# Side-chain changes in a minibinder designed against ZapA

The target is cell division protein ZapA from Eubacteriales.

Target sequence: MPERVTVHINGRDFNIRSEYDEKYVSDIAYYVNKLIKDLLANNPRLDSLMATTLATVNVTDELFKAQKKLSEYENTPINKSAEYMDLNEAYQEALKKIEKLQEELNNKADELVKTKLNTEDLYQQLSRIKEGTSQDSDSKTIKNNNKKNNNNNNVK

Starting binder sequence: SKKKLSKKQKKRIKELKKLMKENHKKFIKEWLKKVKEIYKKGGKASEKDEDEAIMMLFNFLIRQRMLFRKIKAI

Predicted structure:
Amino acid sequence: MPERVTVHINGRDFNIRSEYDEKYVSDIAYYVNKLIKDLLANNPRLDSLMATTLATVNVTDELFKAQKKLSEYENTPINKSAEYMDLNEAYQEALKKIEKLQEELNNKADELVKTKLNTEDLYQQLSRIKEGTSQDSDSKTIKNNNKKNNNNNNVK
Amino acid sequence: SKKKLSKKQKKRIKELKKLMKENHKKFIKEWLKKVKEIYKKGGKASEKDEDEAIMMLFNFLIRQRMLFRKIKAI
């Protein structure tokens, strides 16, 4: 019988309609909330999306390991192990893509913060010009040293 | 297992494992799509994006752990 359960995750309340009992849903919510909060506390540069993504990776990895362990406990033949190996490869590739995208997202967020700060400084300079005083400062000019230094010697 | 599993029980476990695998694949695909969409918007996640990501993870975890417990109870 579906139950409505209110859970608290990452500072927000969610009203969940679940076919699972309230204690189970609340226990899962507590676990998810703790994992996200621990990631944020230990990694101050993470935002909530990145912390949730890292929590997702950890949870998915633990579930996959548990599934593999369960299969070994039941003496599953090697051809079923091969199926799990294919899934594990796809999962590991997805994990690597998530990590790369999250690093790019964090770098992009840093760039946006820097751009916002530069825009605010320019707006303040424009306001000074409108008031009849111009502080001649081009320190907000972007120092562009984007010389890529990629020494990737991948021979094969 | 130390228990002798019936043919019906073995079939049920196979069905549950298939569901777990399908849910895993679906979740990973949806998650990567969500992250890529945020990245295409300049990499800034809105509060709504963050809430949706949290709910995706929560719903996936609830489903997968319940399926795992059902297998273990057999």

Nothing here rests on binding measurements; every structure and every effect is predicted.

## The first helix and the start of the second

The first variant examined is Lys21→Leu. The predicted call is that it enhances binding. In the binder's first helix, Lys21 rests against target Glu83, whereas leucine only grazes target Gln67, Tyr84 and Leu87. A nonpolar side chain may suit these neighbors, though such light contacts explain little. The change is carried forward.

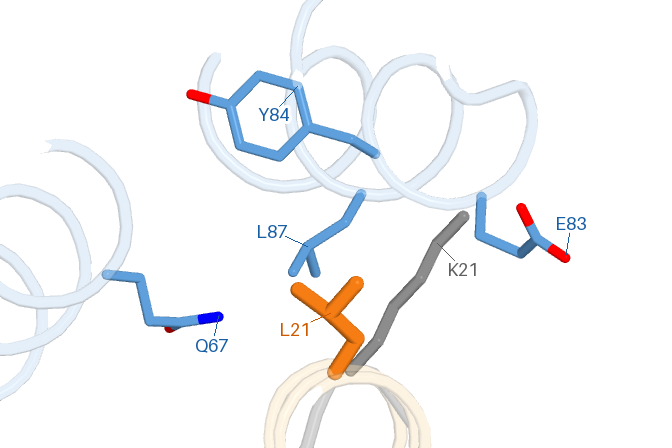
Lys21→Leu with target Gln67, Glu83, Tyr84 and Leu87; in close-ups the old side chain is gray, the new one orange and the target's residues blue. Throughout, dashed lines are the polar contacts of just the one model drawn; the text counts only contacts that most of the models share.

Looking at Glu50→Tyr, the predicted verdict is strongly unfavorable. Glu50, early in the binder's second helix, forms a salt bridge with target Arg12 and lies against target Ser48 and Leu49. The variant has no reliable pose, so crowding by the ring or loss of the charge can only be suspected.

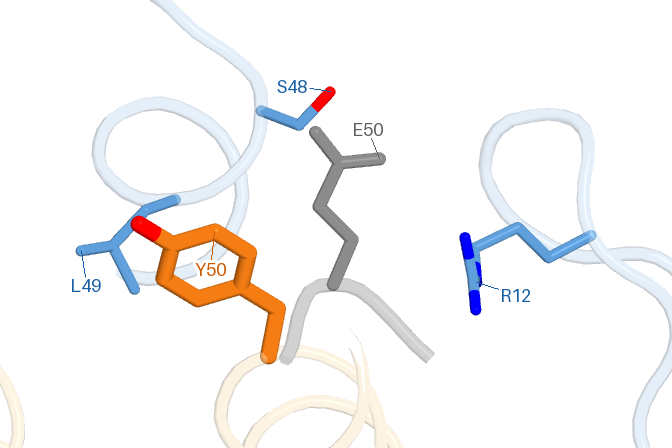
Glu50→Tyr with target Arg12, Ser48 and Leu49.

With Asp51→His, predicted binding goes down sharply. Binder Asp51 touches target Arg12 and Phe14 and pairs its charge with the arginine. Histidine, larger and mostly neutral, probably cannot replace that pairing, though the complex is too uncertain to show this. Asp51 stays.

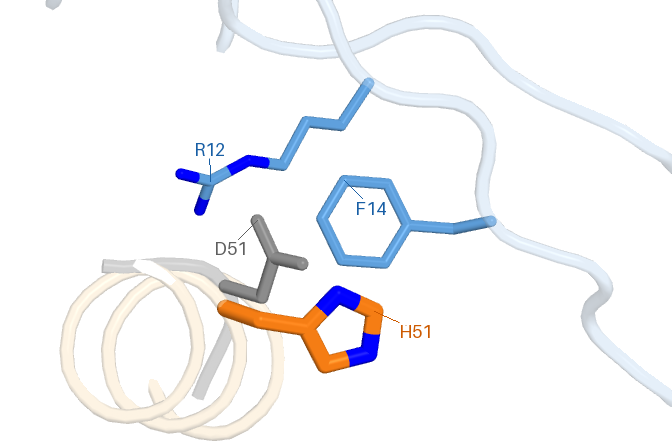
Asp51→His with target Arg12 and Phe14.

Next comes His24→Ala/Leu32→Ile, both in the first helix. The predicted call is reduced binding. Binder His24 sits among target Thr60, Leu63, Phe64 and Leu87, of which alanine reaches only Phe64. At binder position 32, isoleucine meets target Leu101, where leucine merely brushed Ala94 and Lys97. The space left by the histidine is a plausible cause, but this variant cannot separate the changes.

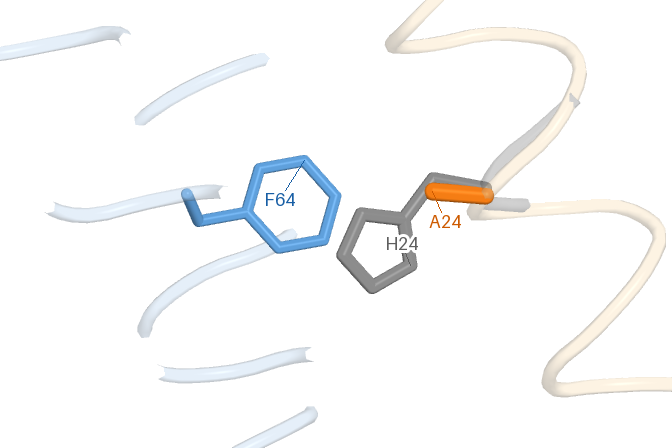
His24→Ala with target Phe64, the old binder laid onto the new pose.

## The second helix and the flanks of the first

For Leu57→Tyr/Leu61→Ala, the computed verdict is very unfavorable. In the middle of the binder's second helix, Leu57 lies on target Ala55, Thr56 and Val59, and Leu61 on target Ile28 and Tyr31. No dependable pose emerges. Tyrosine may overfill one site while alanine underfills the other, and either could be responsible.

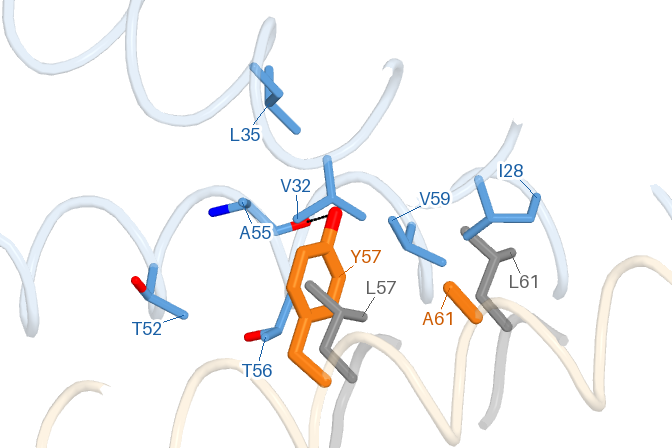
Leu57→Tyr/Leu61→Ala with target Ile28, Val32, Leu35, Thr52, Ala55, Thr56 and Val59.

On making Met66→Lys, predicted binding falls. Binder Met66, farther along the same helix, covers target Tyr20 and Tyr24, with a backbone hydrogen bond to the latter. Lysine keeps only the Tyr20 contact, and binder Ile62 also loses its backbone hydrogen bond to target Tyr24. This aromatic patch seems to prefer an uncharged partner.

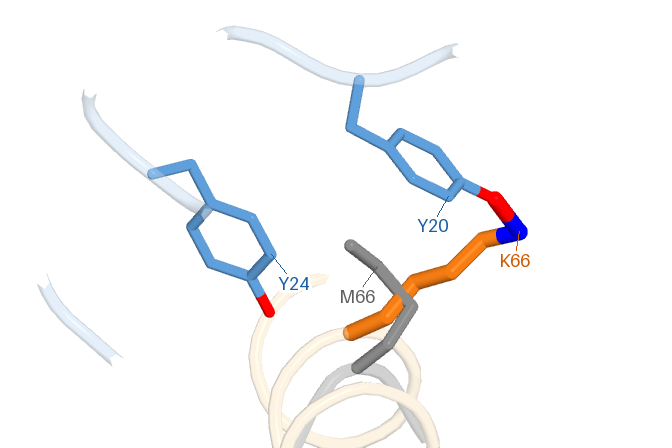
Met66→Lys with target Tyr20 and Tyr24.

The next variant, Lys17→Leu/Tyr39→Ser, alters both flanks of the first helix. The predicted call is greatly enhanced binding. Binder position 17 gives up a salt bridge with target Glu74, stays on target Leu70 and adds target Tyr91, both natural partners for leucine. Binder Tyr39 leans on target Leu101 and hydrogen-bonds to Glu104, while serine only skims target Leu112.

Elsewhere, binder Lys11 gains a salt bridge with target Glu83, binder Leu21 settles against target Gln67, and binder Glu50 loses its bridge to target Arg12. The helix may be seating differently, and neither change can take sole credit. Both enter the best design so far.

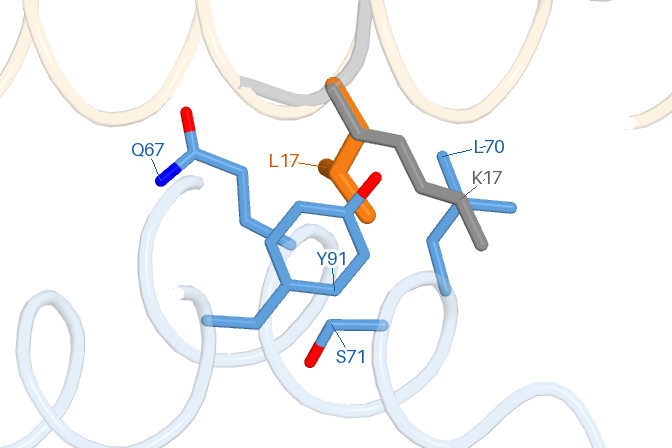
Lys17→Leu with target Gln67, Leu70, Ser71 and Tyr91, the old binder laid onto the new pose.

Looking at Met20→Asn/Arg65→Phe/Ile74→Val, the predicted verdict is about neutral. Binder Asn20 keeps the methionine's contact with target Gln67 and adds a hydrogen bond to it. In the second helix, Phe65 retains the arginine's contacts with target Tyr24, Ile28 and Tyr31 and also reaches Leu63. The binder's terminal residue, 74, has no lasting contact in either form. The bridge from binder Lys11 to target Glu83 is lost, so gains and losses may cancel. None of these changes is adopted here.

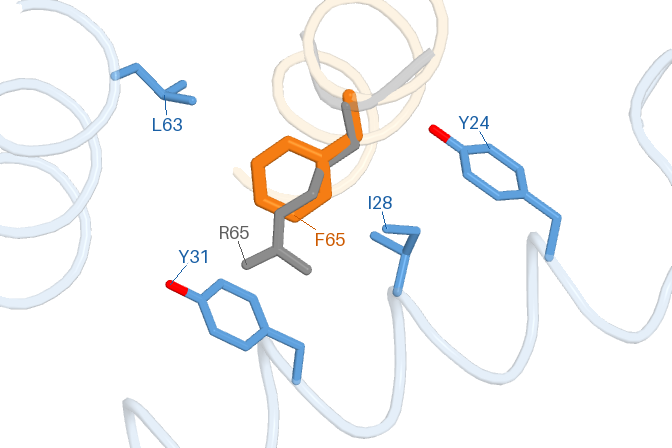
Arg65→Phe with target Tyr24, Ile28, Tyr31 and Leu63.

## The central faces of both helices

With His24→Ala/Leu57→Ala/Arg69→Lys, predicted binding drops steeply. In the best design so far, binder His24 hydrogen-bonds to target Gln67 and the backbone of Thr60, and touches Leu63, Phe64 and Ile98. Binder Leu57 rests on target Ala55, Thr56 and Val59, and binder Arg69 on target Tyr24. The variant cannot be placed with confidence. Shortening a central side chain on each helix probably removes too much packing, but the separate contributions are unresolved.

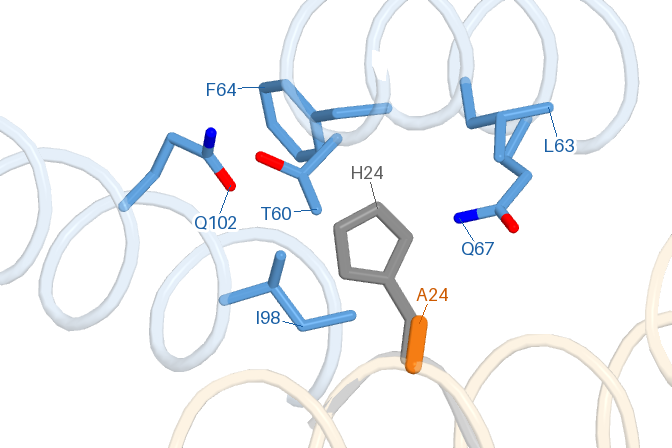
His24→Ala with target Thr60, Leu63, Phe64, Gln67, Ile98 and Gln102, the variant laid onto the earlier design's pose.

Leu57→Phe follows. The predicted call is much weaker binding. The ring keeps target Thr56 and Val59 and trades Ala55 for Val32, but the pose shifts, and binder Leu17 leaves target Leu70 and Tyr91. Phenylalanine is suitably nonpolar, so its size or shape is the likelier problem.

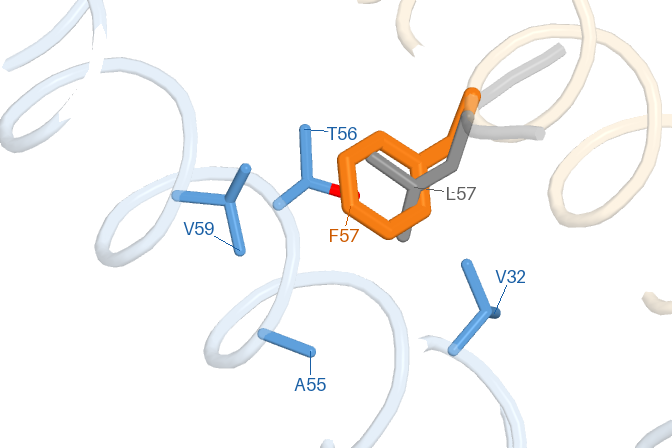
Leu57→Phe with target Val32, Ala55, Thr56 and Val59, the old binder laid onto the new pose.

For Gln64→Val, the modelled verdict on binding is unfavorable. Both side chains touch target Leu63 from the binder's second helix, so the local contacts do not explain the result. Farther away, binder Leu17 loses target Tyr91 and binder Lys11 loses its bridge to target Glu83. Valine's poorer helix propensity may contribute.

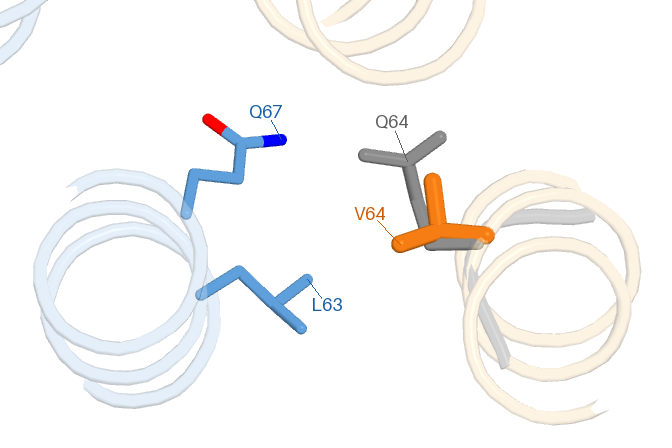
Gln64→Val with target Leu63 and Gln67.

With Phe58→Val, expected binding goes down. Binder Phe58 spans Ile9 and Ile16 in the target's strands and Ile28 and Ala29 in a target helix. Valine keeps only Ile16 and picks up target Val32. It appears too small for this hydrophobic pocket, and Phe58 is retained.

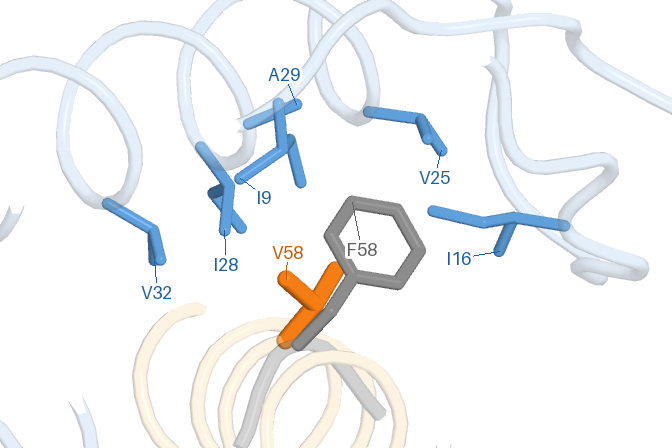
Phe58→Val with target Ile9, Ile16, Val25, Ile28, Ala29 and Val32.

The next variant is Leu32→Phe/Met55→Phe, with a change on each helix. The predicted call is a large loss of binding. Binder Leu32 now lies along target Glu104, Leu105 and Lys108; in a shifted pose, phenylalanine instead meets target Thr53, Ala94 and Lys97. Binder Phe55 keeps the methionine's partners, target Phe14 and Ile16. The added bulk may displace the binder, though neither ring is tested alone.

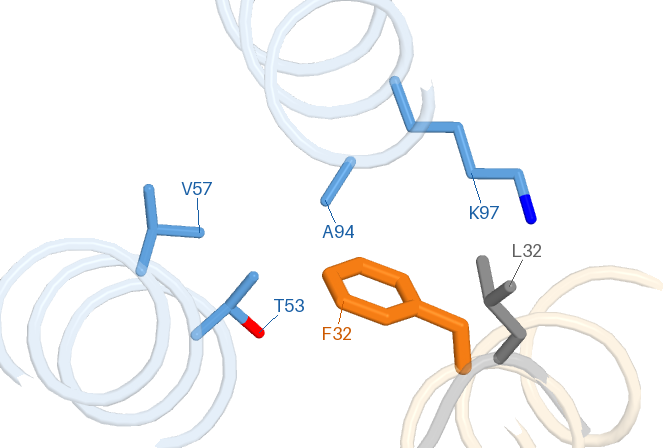
Leu32→Phe with target Thr53, Val57, Ala94 and Lys97, the old binder laid onto the new pose.

## Along both helices and the connecting loop

Looking at Leu32→Ile/Gly42→Met/Arg65→Phe, the predicted verdict is favorable. Binder Ile32 keeps target Glu104, Leu105 and Lys108 and adds Leu101. Binder Phe65 again adds target Leu63 to the aromatic and aliphatic residues the arginine touched. In the binder's loop, Gly42 grazes target Thr115, while methionine makes no persistent contact.

Broader nonpolar packing is a reasonable explanation. However, Ile32 and Phe65 each appeared earlier in variants that did not improve, and no change is isolated. All three join the best design so far.

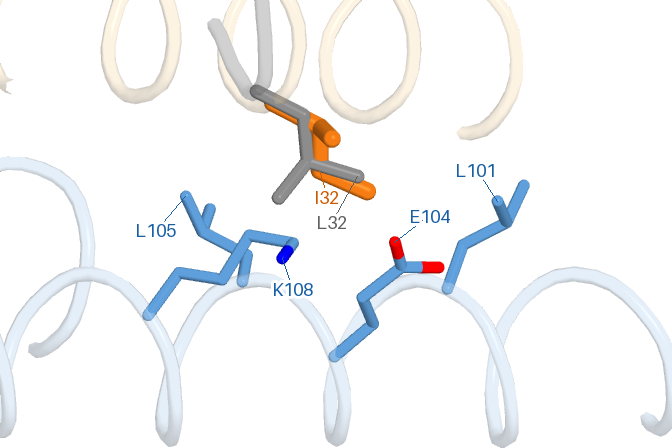
Leu32→Ile with target Leu101, Glu104, Leu105 and Lys108.

With Leu57→Ala alone, predicted binding falls sharply. Alanine still touches target Thr56, as leucine does in this design, but binder Ile13 loses target Glu74 and binder Lys14 loses target Tyr91. The local contacts say little. Together with the phenylalanine result, this suggests that leucine's size and shape help seat the whole binder.

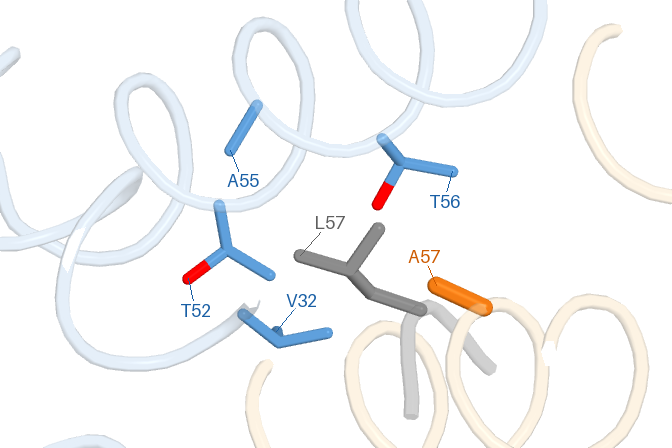
Leu57→Ala with target Val32, Thr52, Ala55 and Thr56.

Trp31→Leu/Lys36→Asp/Phe60→Met is examined next. The predicted call is greatly reduced binding. Binder Trp31 spreads over target Thr52, Thr53, Thr56 and Leu105, whereas leucine reaches only Thr56. Binder Asp36 lacks the lysine's contact with target Lys108, and binder Met60 stays on target Leu63 as phenylalanine did. Losing the broad indole ring is a plausible cause, although the other changes may share the blame.

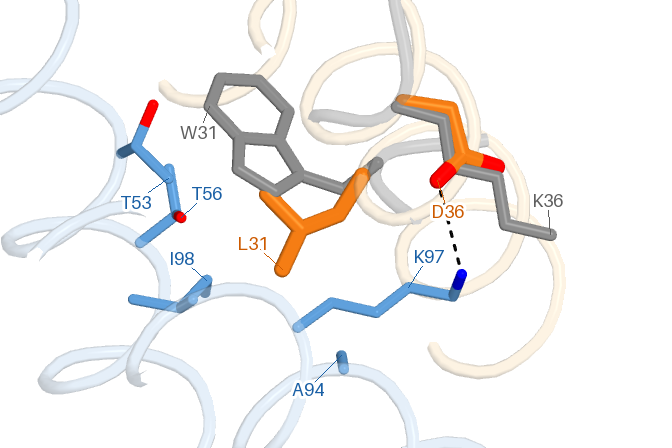
Trp31→Leu/Lys36→Asp with target Thr53, Thr56, Ala94, Lys97 and Ile98, the old binder laid onto the new pose.

For His24→Ala alone, the computed verdict is strongly unfavorable. Binder His24 here lies among target Thr60, Leu63, Phe64 and Ile98 and hydrogen-bonds to Gln67 and Gln102. Alanine holds no stable contact, and the pose moves. Histidine seems to supply both bulk and polar partners, consistent with the earlier variants that removed it.

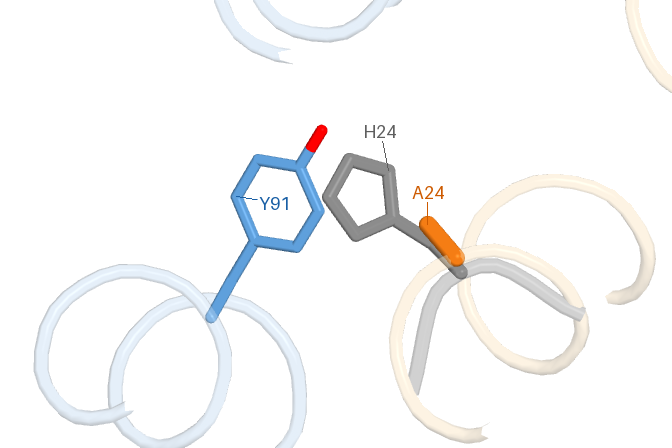
His24→Ala with target Tyr91, the old binder laid onto the new pose.

With Met20→Asn/Lys36→Asp, both in the first helix, predicted binding goes down. Binder Asn20 again hydrogen-bonds to target Gln67, which methionine only touches, while binder Asp36 loses target Lys108. The pose shifts, and binder Lys14 parts from target Leu87 and Tyr91. Both new residues are weaker helix formers, which may matter, but their effects cannot be separated. Neither is kept.

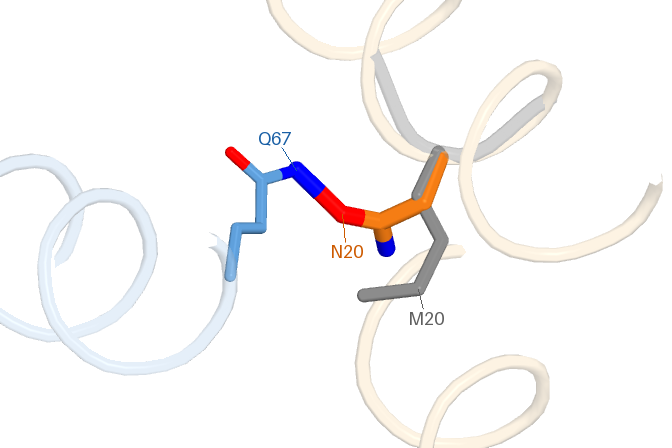
Met20→Asn with target Gln67, the old binder laid onto the new pose.

## The whole interface

The best design overall carries Lys17→Leu/Lys21→Leu/Leu32→Ile/Tyr39→Ser/Gly42→Met/Arg65→Phe. It is predicted to bind far better than the starting binder, and its interface is modelled with confidence.

Final binder sequence: SKKKLSKKQKKRIKELLKLMLENHKKFIKEWIKKVKEISKKMGKASEKDEDEAIMMLFNFLIRQFMLFRKIKAI

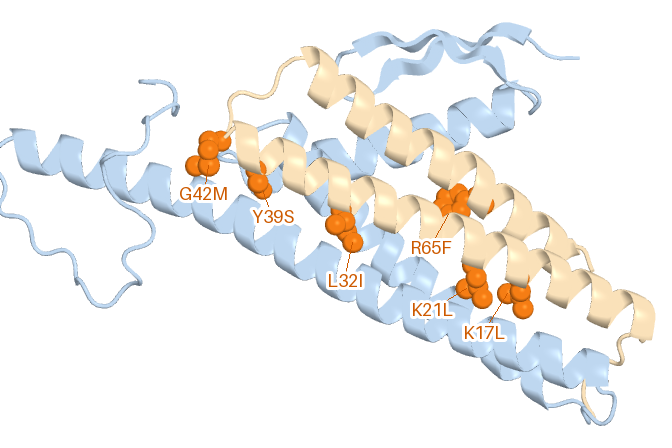
The whole final complex, with the target pale blue, the binder pale orange and the side chains that differ from the start as orange spheres.

The predictions favor a largely nonpolar face with a few polar anchors. On the binder's first helix, they favor histidine at 24, set between target Thr60, Phe64 and Ile98 and bonded to Gln67 and Gln102, and leucine over lysine at 21. Leucine at 17 against target Leu70, tryptophan at 31 over target Thr52, Thr53 and Thr56, and an aliphatic residue at 32 along target Leu101 and Leu105 are supported only by combined changes.

On the binder's second helix, the predictions favor Leu57 against target Thr56, a large hydrophobic residue at 58 in the pocket formed by target Ile9, Ile16 and Ile28, and methionine over lysine at 66 beside target Tyr20 and Tyr24. They also favor keeping binder Glu50 and Gln64, and binder Asp51 opposite target Arg12. Binder Phe65 fits against target Tyr24 and Tyr31, though its own contribution is unknown.

The changes to avoid, by these predictions, are shrinking binder positions 24, 57 or 58, placing an aromatic ring at 50, 51 or 57, and introducing valine at 64 or lysine at 66. An added hydrogen bond or salt bridge does not by itself signal better predicted binding; fit across both helices appears to matter more.